Scientist: The target is the proteasome endopeptidase complex from Zeugodacus cucurbitae.

Target sequence: MTIIIGARSENVIILGTDSRITAASFILHSEFSKIEKLSRNIYAAFCGCCSITTELDMIKNDLKMYEYRTHKDSLVFDAANLIRNVIYKNREKLHGTCLIVAGWDYKEDTQLYMIHSNGFLERTSLAAAGSGSEIVEGFLQNRYNTDMSINECKSLVEEGIELAIYNDTSCGGNKSIVIVGRD

Starting minibinder: MSERFRELFEEFEREFNEELEKKGIEIGDPEYEKEFKKHMKKFLKKLKKEFPGVDLVDYVLQEAEDYGLYEFVFSSGMRFAEFVDFLEEELEEN

Predicted complex (target, then binder):
Amino acid sequence: MTIIIGARSENVIILGTDSRITAASFILHSEFSKIEKLSRNIYAAFCGCCSITTELDMIKNDLKMYEYRTHKDSLVFDAANLIRNVIYKNREKLHGTCLIVAGWDYKEDTQLYMIHSNGFLERTSLAAAGSGSEIVEGFLQNRYNTDMSINECKSLVEEGIELAIYNDTSCGGNKSIVIVGRD
Amino acid sequence: MSERFRELFEEFEREFNEELEKKGIEIGDPEYEKEFKKHMKKFLKKLKKEFPGVDLVDYVLQEAEDYGLYEFVFSSGMRFAEFVDFLEEELEEN
């Protein structure tokens, strides 16, 4: 189980996760990246089934082909929509898998999407999913506002990850943070 | 060509959205891809008829972003490579 957090601040998105993998409360790996770079300015964080990484690799290749054939940068919504479709089609096999997609594109600037395990796609400014997410969501919602500086928001996301690690043995390892924006 | 393309695309978009609403079809329903392909085939058939001898596959691929077509494509469950194959089949068919 994993904690993933996305928060929008100014012109960027702070995307963060822990690095631990577990199976049935047994730690399989304490240093595993749960953030995938899909294209130049688009990232996805995932929790749940690790087999989602195979699907993300296929989506990454699909976005590369899109960029080659269209001569345009990938759109964040298109990436989120491709992932939503994968989750929906495979929702029984990928049970409990959620994603946060964060990115920037020329059409709509910074965007943050939550993809729920049933395939529901939601655009938001603050998202958390995974182990202990209810406690973390309460913590984040109490302190988060859209006027936070990047440094304040980064600290908040880091504190949220630390809260999850402290309260859940399924979360652990190091924190992984990506600041997502233009460029 | 771009003015006529826009008119035909707007017709496709209107008819497709009306059919989705009429039948109560939502994104994620198996019927969504079927209806998308049905209406897209109609649109592509009109393009092929009105613009013979034009490389319509590349034209559609490059223009589609400006019209939000890729939102429909990816919402239908198609990957980009599948959409390219679909266009080639419909526009280059003898």

All structures and binding changes here are computed predictions, not observations.

The binder's Glu71, on helix 4, rests against the target's Phe77. Does changing glutamate 71 to methionine reduce affinity?

Colleague: No, predicted affinity seems steady. Methionine also lies against the target's Phe77, so that contact probably needs no charge. The starting design remains our reference, the best so far and the basis for the next change.

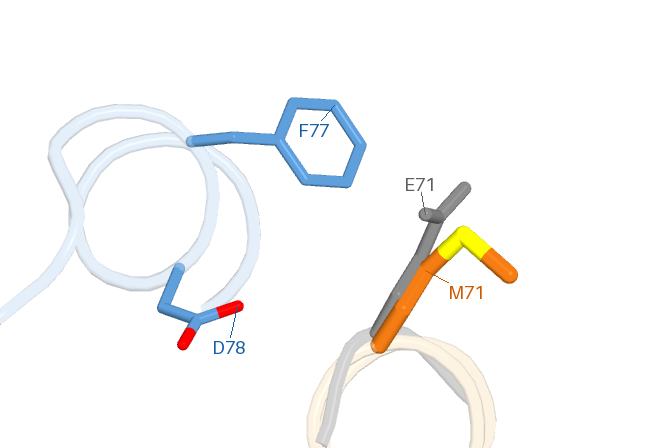
Glutamate 71 to methionine, with the old side chain gray, the new one orange, and the target's Phe77 and Asp78 blue. In every panel, a dashed line is a polar contact in that particular model; the text goes by what most predictions agree on, which may be fewer bonds.

Scientist: The binder's Phe80, on helix 5, touches the target's Met65, Tyr66, Arg69 and Thr70, and its backbone hydrogen-bonds to Asp62. Give me a call on phenylalanine 80 to lysine: keep, cut, or indifferent?

Colleague: Cut; predicted binding worsens greatly. The binder can no longer be placed with confidence. A charged side chain is probably a poor substitute for a ring against this largely nonpolar patch, especially beside the target's positive Arg69.

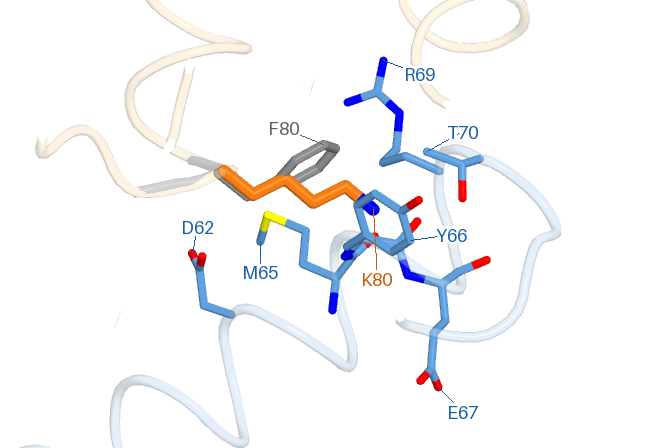
Phenylalanine 80 to lysine, laid onto the earlier pose, near the target's Met65, Tyr66, Arg69 and Thr70.

Scientist: On helix 3, the binder's Gln62 makes a backbone hydrogen bond to the target's Lys72. Where does glutamine 62 to glutamate land relative to the reference?

Colleague: Below it in predicted binding. The glutamate finds no stable partner and the binder shifts, gaining contacts around its residues 27 to 30 but losing others, including the salt bridge from its Asp58 to the target's Arg69. The added negative charge may favor a poorer placement.

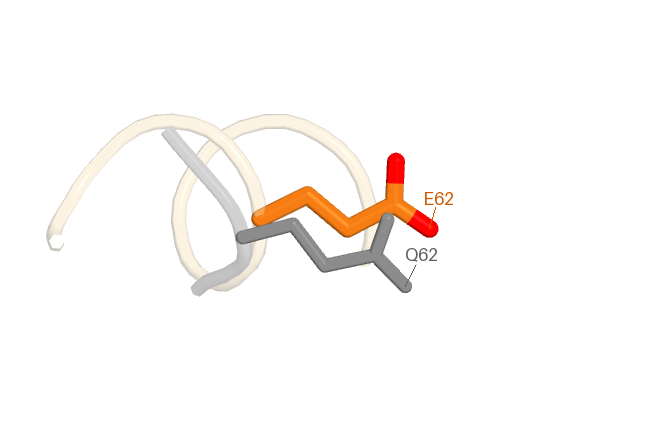
Glutamine 62 to glutamate, with the old binder laid onto the new pose and no target residue close enough to draw.

Scientist: The binder's Glu65, also on helix 3, hydrogen-bonds to the target's Tyr66, touches Lys72 and Leu75, and forms a salt bridge with Lys107, while sitting near the like-charged Asp78. Does glutamate 65 to lysine reduce affinity?

Colleague: Yes, computed affinity falls sharply, and no reliable bound arrangement emerges. Reversing the charge probably turns attraction into repulsion near the target's Lys72 and Lys107.

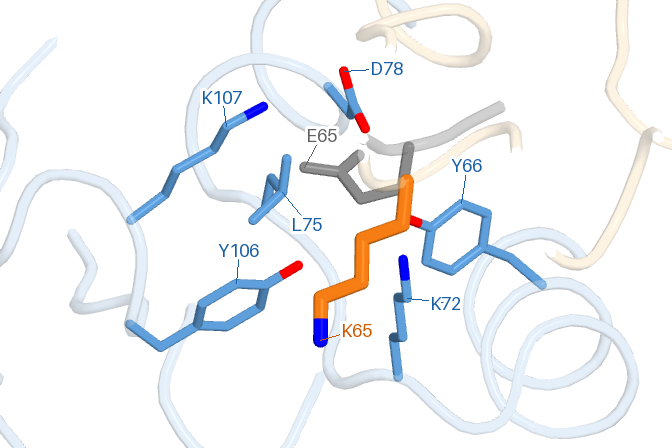
Glutamate 65 to lysine, laid onto the earlier pose, near the target's Tyr66, Lys72, Asp78 and Lys107.

Scientist: Take that same glutamate, with its bridge to the target's Lys107. Is glutamate 65 to proline a keep, a cut, or indifferent?

Colleague: Keep; modelled binding improves, making this the reference. Proline nestles against the target's Thr70 and Lys72, with a backbone hydrogen bond to Lys107. The binder's Gln62 also gains the target's Thr70 and His71, though its Arg79 loses a salt bridge to the target's Glu55. The compact ring may fit more closely while removing repulsion from the target's Asp78.

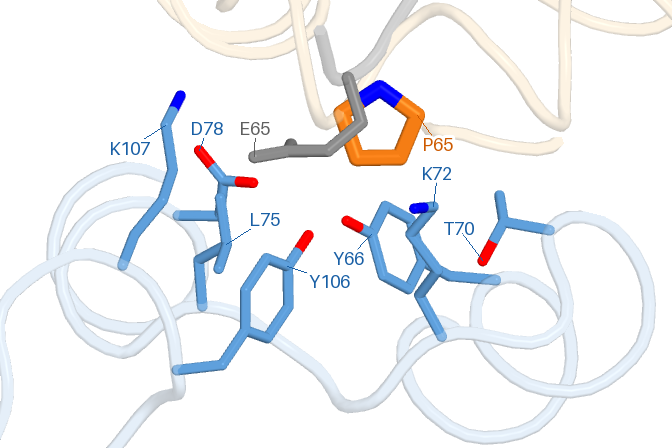
Glutamate 65 to proline, with the target's Thr70, Lys72, Asp78 and Lys107.

Scientist: The binder's Ser75, on helix 4, hydrogen-bonds to the target's Asn81. Where does serine 75 to glycine land?

Colleague: Above the reference in predicted binding, so glycine is carried forward with the proline. It only grazes the target's Asn81, Arg84 and Asn85, while the binder's Gln62 regains its backbone bond to the target's Lys72. Removing the side chain may let the surfaces settle together, though the local contacts don't establish that.

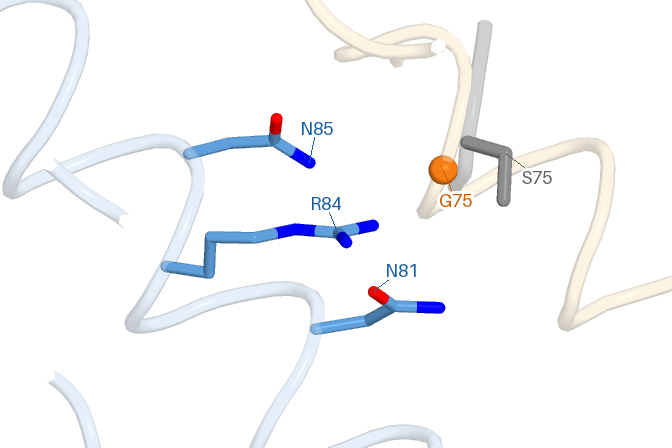
Serine 75 to glycine, beside the target's Asn81, Arg84 and Asn85.

Scientist: The binder's Glu71 now touches the target's Phe77 and makes a backbone hydrogen bond to Asn81. Does glutamate 71 to tryptophan reduce affinity?

Colleague: Yes, affinity is predicted to decrease. Tryptophan keeps both interactions, leans on the target's Asn81 and adds a backbone bond to Asp78, so the contacts don't explain the loss. Since methionine is tolerated in the starting design, the bulky, rigid ring may be the difficulty.

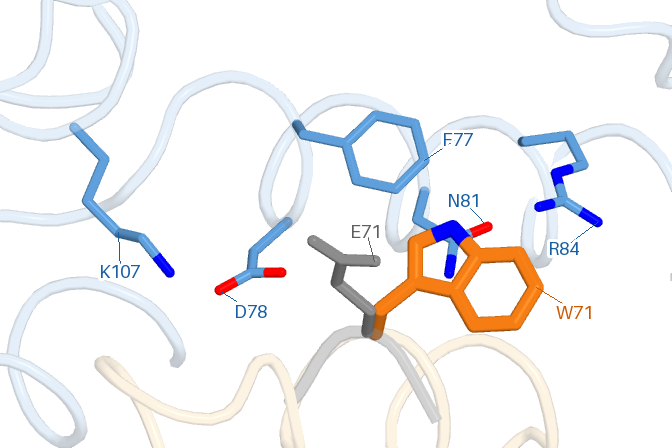
Glutamate 71 to tryptophan, with the target's Phe77, Asp78 and Asn81.

Scientist: The binder's Gln62 now lies against the target's Thr70 and His71, hydrogen-bonding to His71 and, through its backbone, to Lys72. What's your call on glutamine 62 to arginine?

Colleague: Indifferent; computed binding is flat, and glutamine stays. Arginine retains only the packing against the target's His71, and the binder's Asp58 loses its bridge to the target's Arg69. Those lost interactions appear dispensable here.

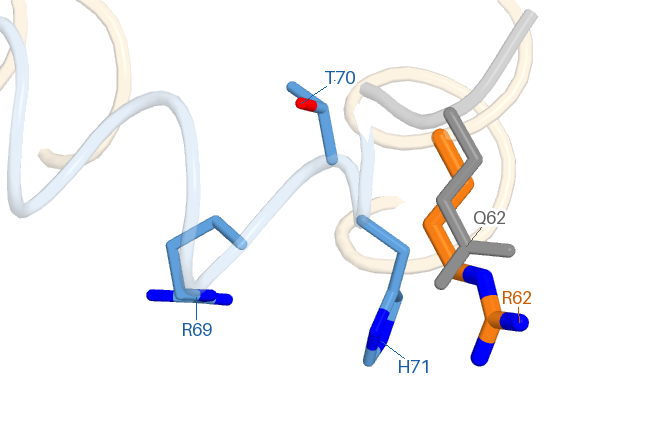
Glutamine 62 to arginine, near the target's Arg69, Thr70 and His71.

Scientist: The binder's Glu82, on helix 5, has no lasting contact with the target. Where does glutamate 82 to aspartate land?

Colleague: On par in the prediction, so the reference stands. Aspartate doesn't engage the target either, and shortening an acid outside the interface presumably matters little.

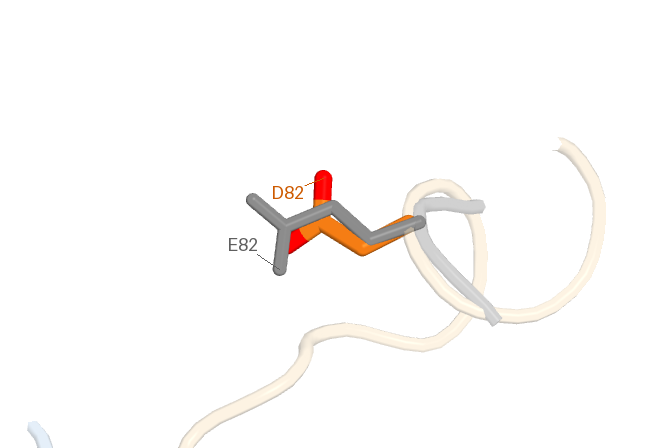
Glutamate 82 to aspartate, with no target residue near enough to draw.

Scientist: The binder's Asp66, on helix 3, forms a salt bridge with the target's Lys72. Does aspartate 66 to glutamate reduce affinity?

Colleague: No, modelled affinity seems steady, and aspartate stays. The longer acid gives up the bridge and merely brushes the target's Lys107, suggesting that this charge pair contributes little.

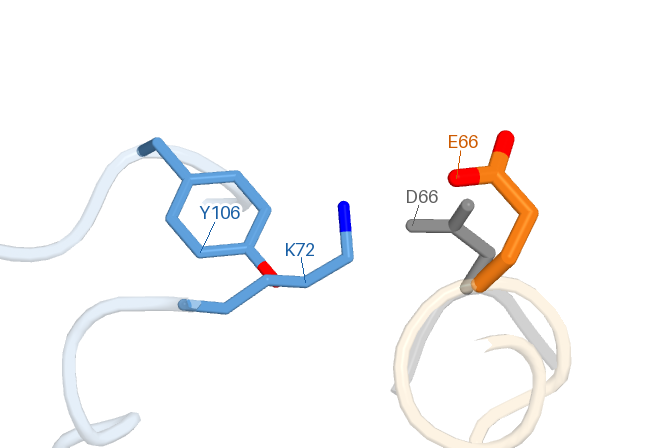
Aspartate 66 to glutamate, beside the target's Lys72 and Tyr106.

Scientist: The binder's Phe80 currently sits against the target's Met65, Tyr66 and Arg69. Keep, cut, or indifferent on phenylalanine 80 to leucine?

Colleague: Cut; binding is predicted to be far weaker. Leucine touches the target's Met65 and Asp62, with a backbone bond to the latter, but misses Tyr66 and Arg69. Taken with the lysine result, this suggests that the patch needs the reach and flat face of a ring, beyond simple hydrophobicity.

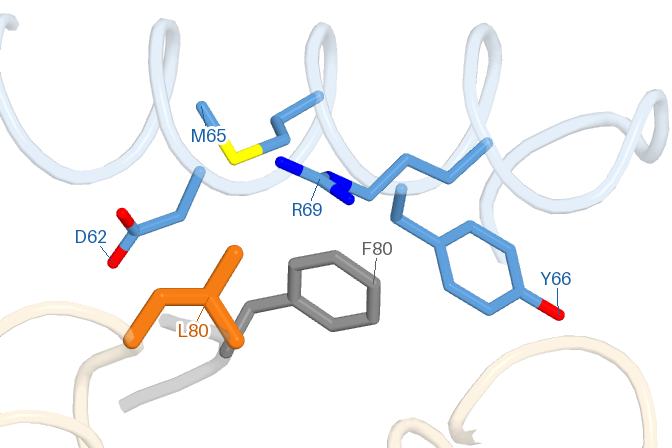
Phenylalanine 80 to leucine, with the target's Asp62, Met65, Tyr66 and Arg69.

Scientist: Back to the binder's Gln62, which meets the target's Thr70, His71 and Lys72. Where does glutamine 62 to leucine land?

Colleague: Below the reference in computed binding. Leucine still touches the target's Thr70 and His71 but loses the hydrogen bonds, and the binder's Leu61 leaves the target's Arg69. Arginine loses those bonds at no apparent cost, so they can't be the whole reason. The site may prefer a polar side chain without negative charge.

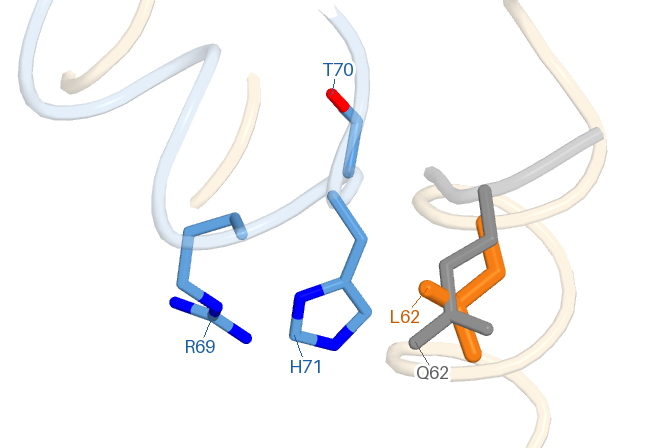
Glutamine 62 to leucine, near the target's Arg69, Thr70 and His71.

Scientist: The binder's Tyr70, on helix 4, presses against the target's Tyr66 and Thr70. Does tyrosine 70 to phenylalanine reduce affinity?

Colleague: No, predicted affinity increases, and this design becomes the reference. The ring keeps the same partners, and the binder's Asp66 gains a hydrogen bond to the target's Tyr106. The old hydroxyl has no bonding partner on the target, so removing it may spare the cost of stripping away its water.

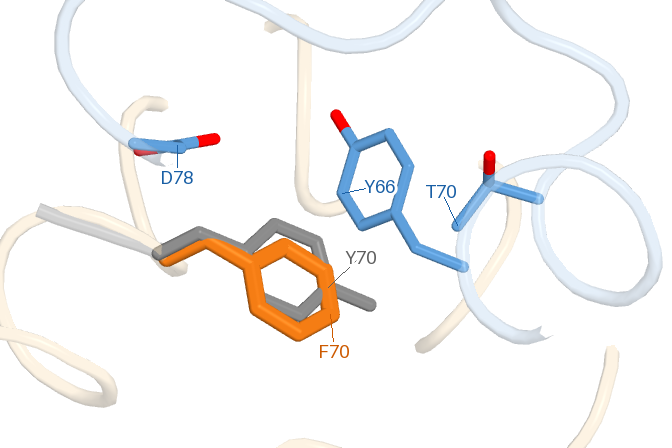
Tyrosine 70 to phenylalanine, with the target's Tyr66, Thr70 and Asp78.

Scientist: The binder's Gly77, in a loop, makes a backbone hydrogen bond to the target's Lys89. Your call on glycine 77 to isoleucine?

Colleague: Cut; modelled binding worsens severely. Isoleucine holds no consistent contact, and the binder's Phe74 trades the target's Asn81 for Tyr66. Glycine probably permits a loop shape that a branched residue can't readily adopt.

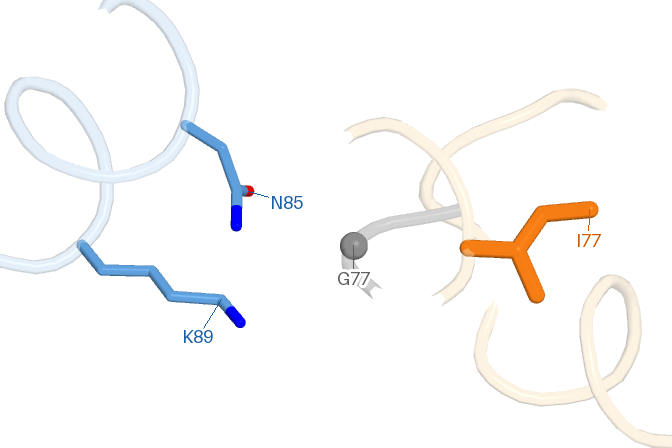
Glycine 77 to isoleucine, beside the target's Asn85 and Lys89.

Scientist: The binder's Pro65 touches the target's Tyr66, Thr70 and Lys72, with a backbone bond to Lys107. Where does proline 65 to lysine land?

Colleague: Far below the reference in predicted binding. Lysine touches only the target's Lys72, and the binder's Gln62 loses its hold on the target's His71 and Lys72. As before, positive charge seems ill suited to a site flanked by lysines.

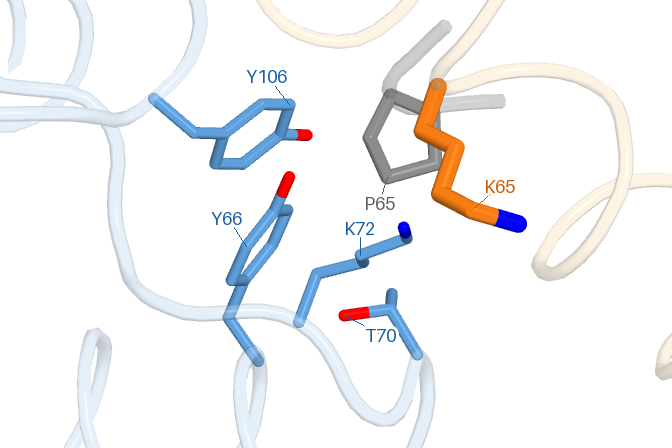
Proline 65 to lysine, with the target's Tyr66, Thr70, Lys72 and Tyr106.

Scientist: The binder's Leu61, on helix 3, rests on the target's Arg69. Does leucine 61 to isoleucine reduce affinity?

Colleague: No, computed affinity holds about steady, so leucine stays. Isoleucine keeps the target's Arg69 and adds Thr70, while the binder's Gln62 and Asp66 give up some contacts. The gains and losses may cancel.

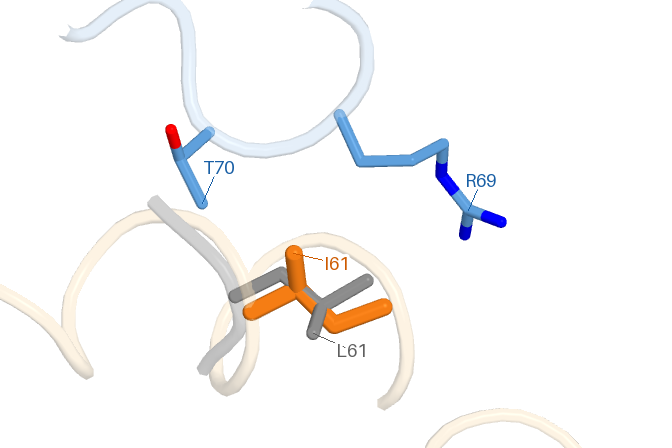
Leucine 61 to isoleucine, beside the target's Arg69 and Thr70.

Scientist: Consider the binder's Pro65 again, set among the target's Tyr66, Thr70, Lys72 and Lys107. Keep, cut, or indifferent on proline 65 to tryptophan?

Colleague: Cut; expected binding drops steeply. Tryptophan hydrogen-bonds to the target's Tyr66 and spreads across Thr70, Lys72, Leu75, Tyr106 and Lys107. However, the backbone bond to Lys107 disappears, as do bonds from the binder's Gln62 and Asp66 to the target's Lys72 and Tyr106. Its bulk may disturb the seating of helix 3 despite the broader contact.

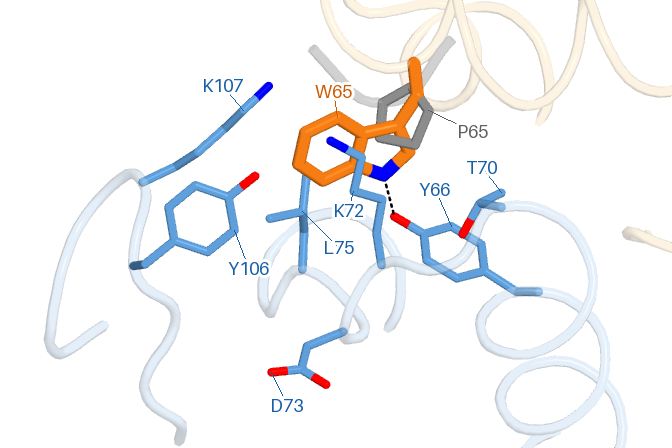
Proline 65 to tryptophan, among the target's Tyr66, Thr70, Lys72, Leu75, Tyr106 and Lys107.

Scientist: Which design is best overall?

Colleague: The one combining glutamate 65 to proline, serine 75 to glycine and tyrosine 70 to phenylalanine. It is predicted to bind far better than the start, with a confidently modelled interface.

Final sequence: MSERFRELFEEFEREFNEELEKKGIEIGDPEYEKEFKKHMKKFLKKLKKEFPGVDLVDYVLQEAPDYGLFEFVFGSGMRFAEFVDFLEEELEEN

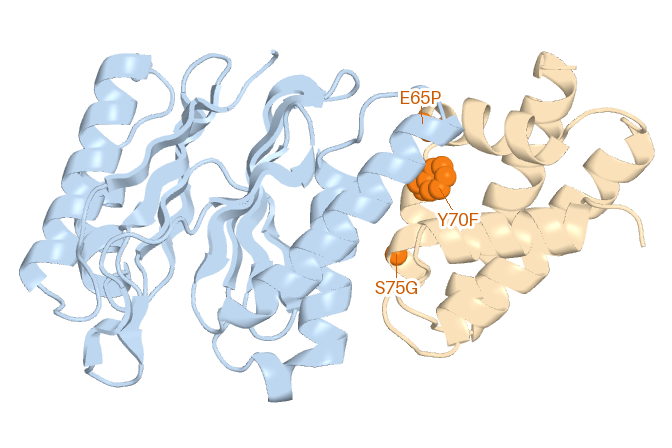
The whole final complex, with the target pale blue, the binder pale orange, and side chains that differ from the start as orange spheres.

Scientist: So what does this target want from a binder?

Colleague: The predictions favor aromatic rings against the target's helix around Met65, Tyr66, Arg69 and Thr70. On the binder, that means phenylalanine at 80 over leucine or lysine, and at 70 over tyrosine. They also favor compact residues nearby: proline at 65, beside the target's Lys72 and Lys107, and glycine at 75 and 77. The binder's Phe74 lies against the target's Asp78, Asn81 and Leu82, though no change tests its importance.

Binder position 62 does best with glutamine or arginine, while conservative swaps at 61, 66 and 82, or methionine at 71, make little predicted difference. The predictions argue against lysine or tryptophan at 65, tryptophan at 71, isoleucine at 77, and glutamate or leucine at 62. On this surface, they seem to reward a close fit and compatible charge more than a larger side chain's extra contacts.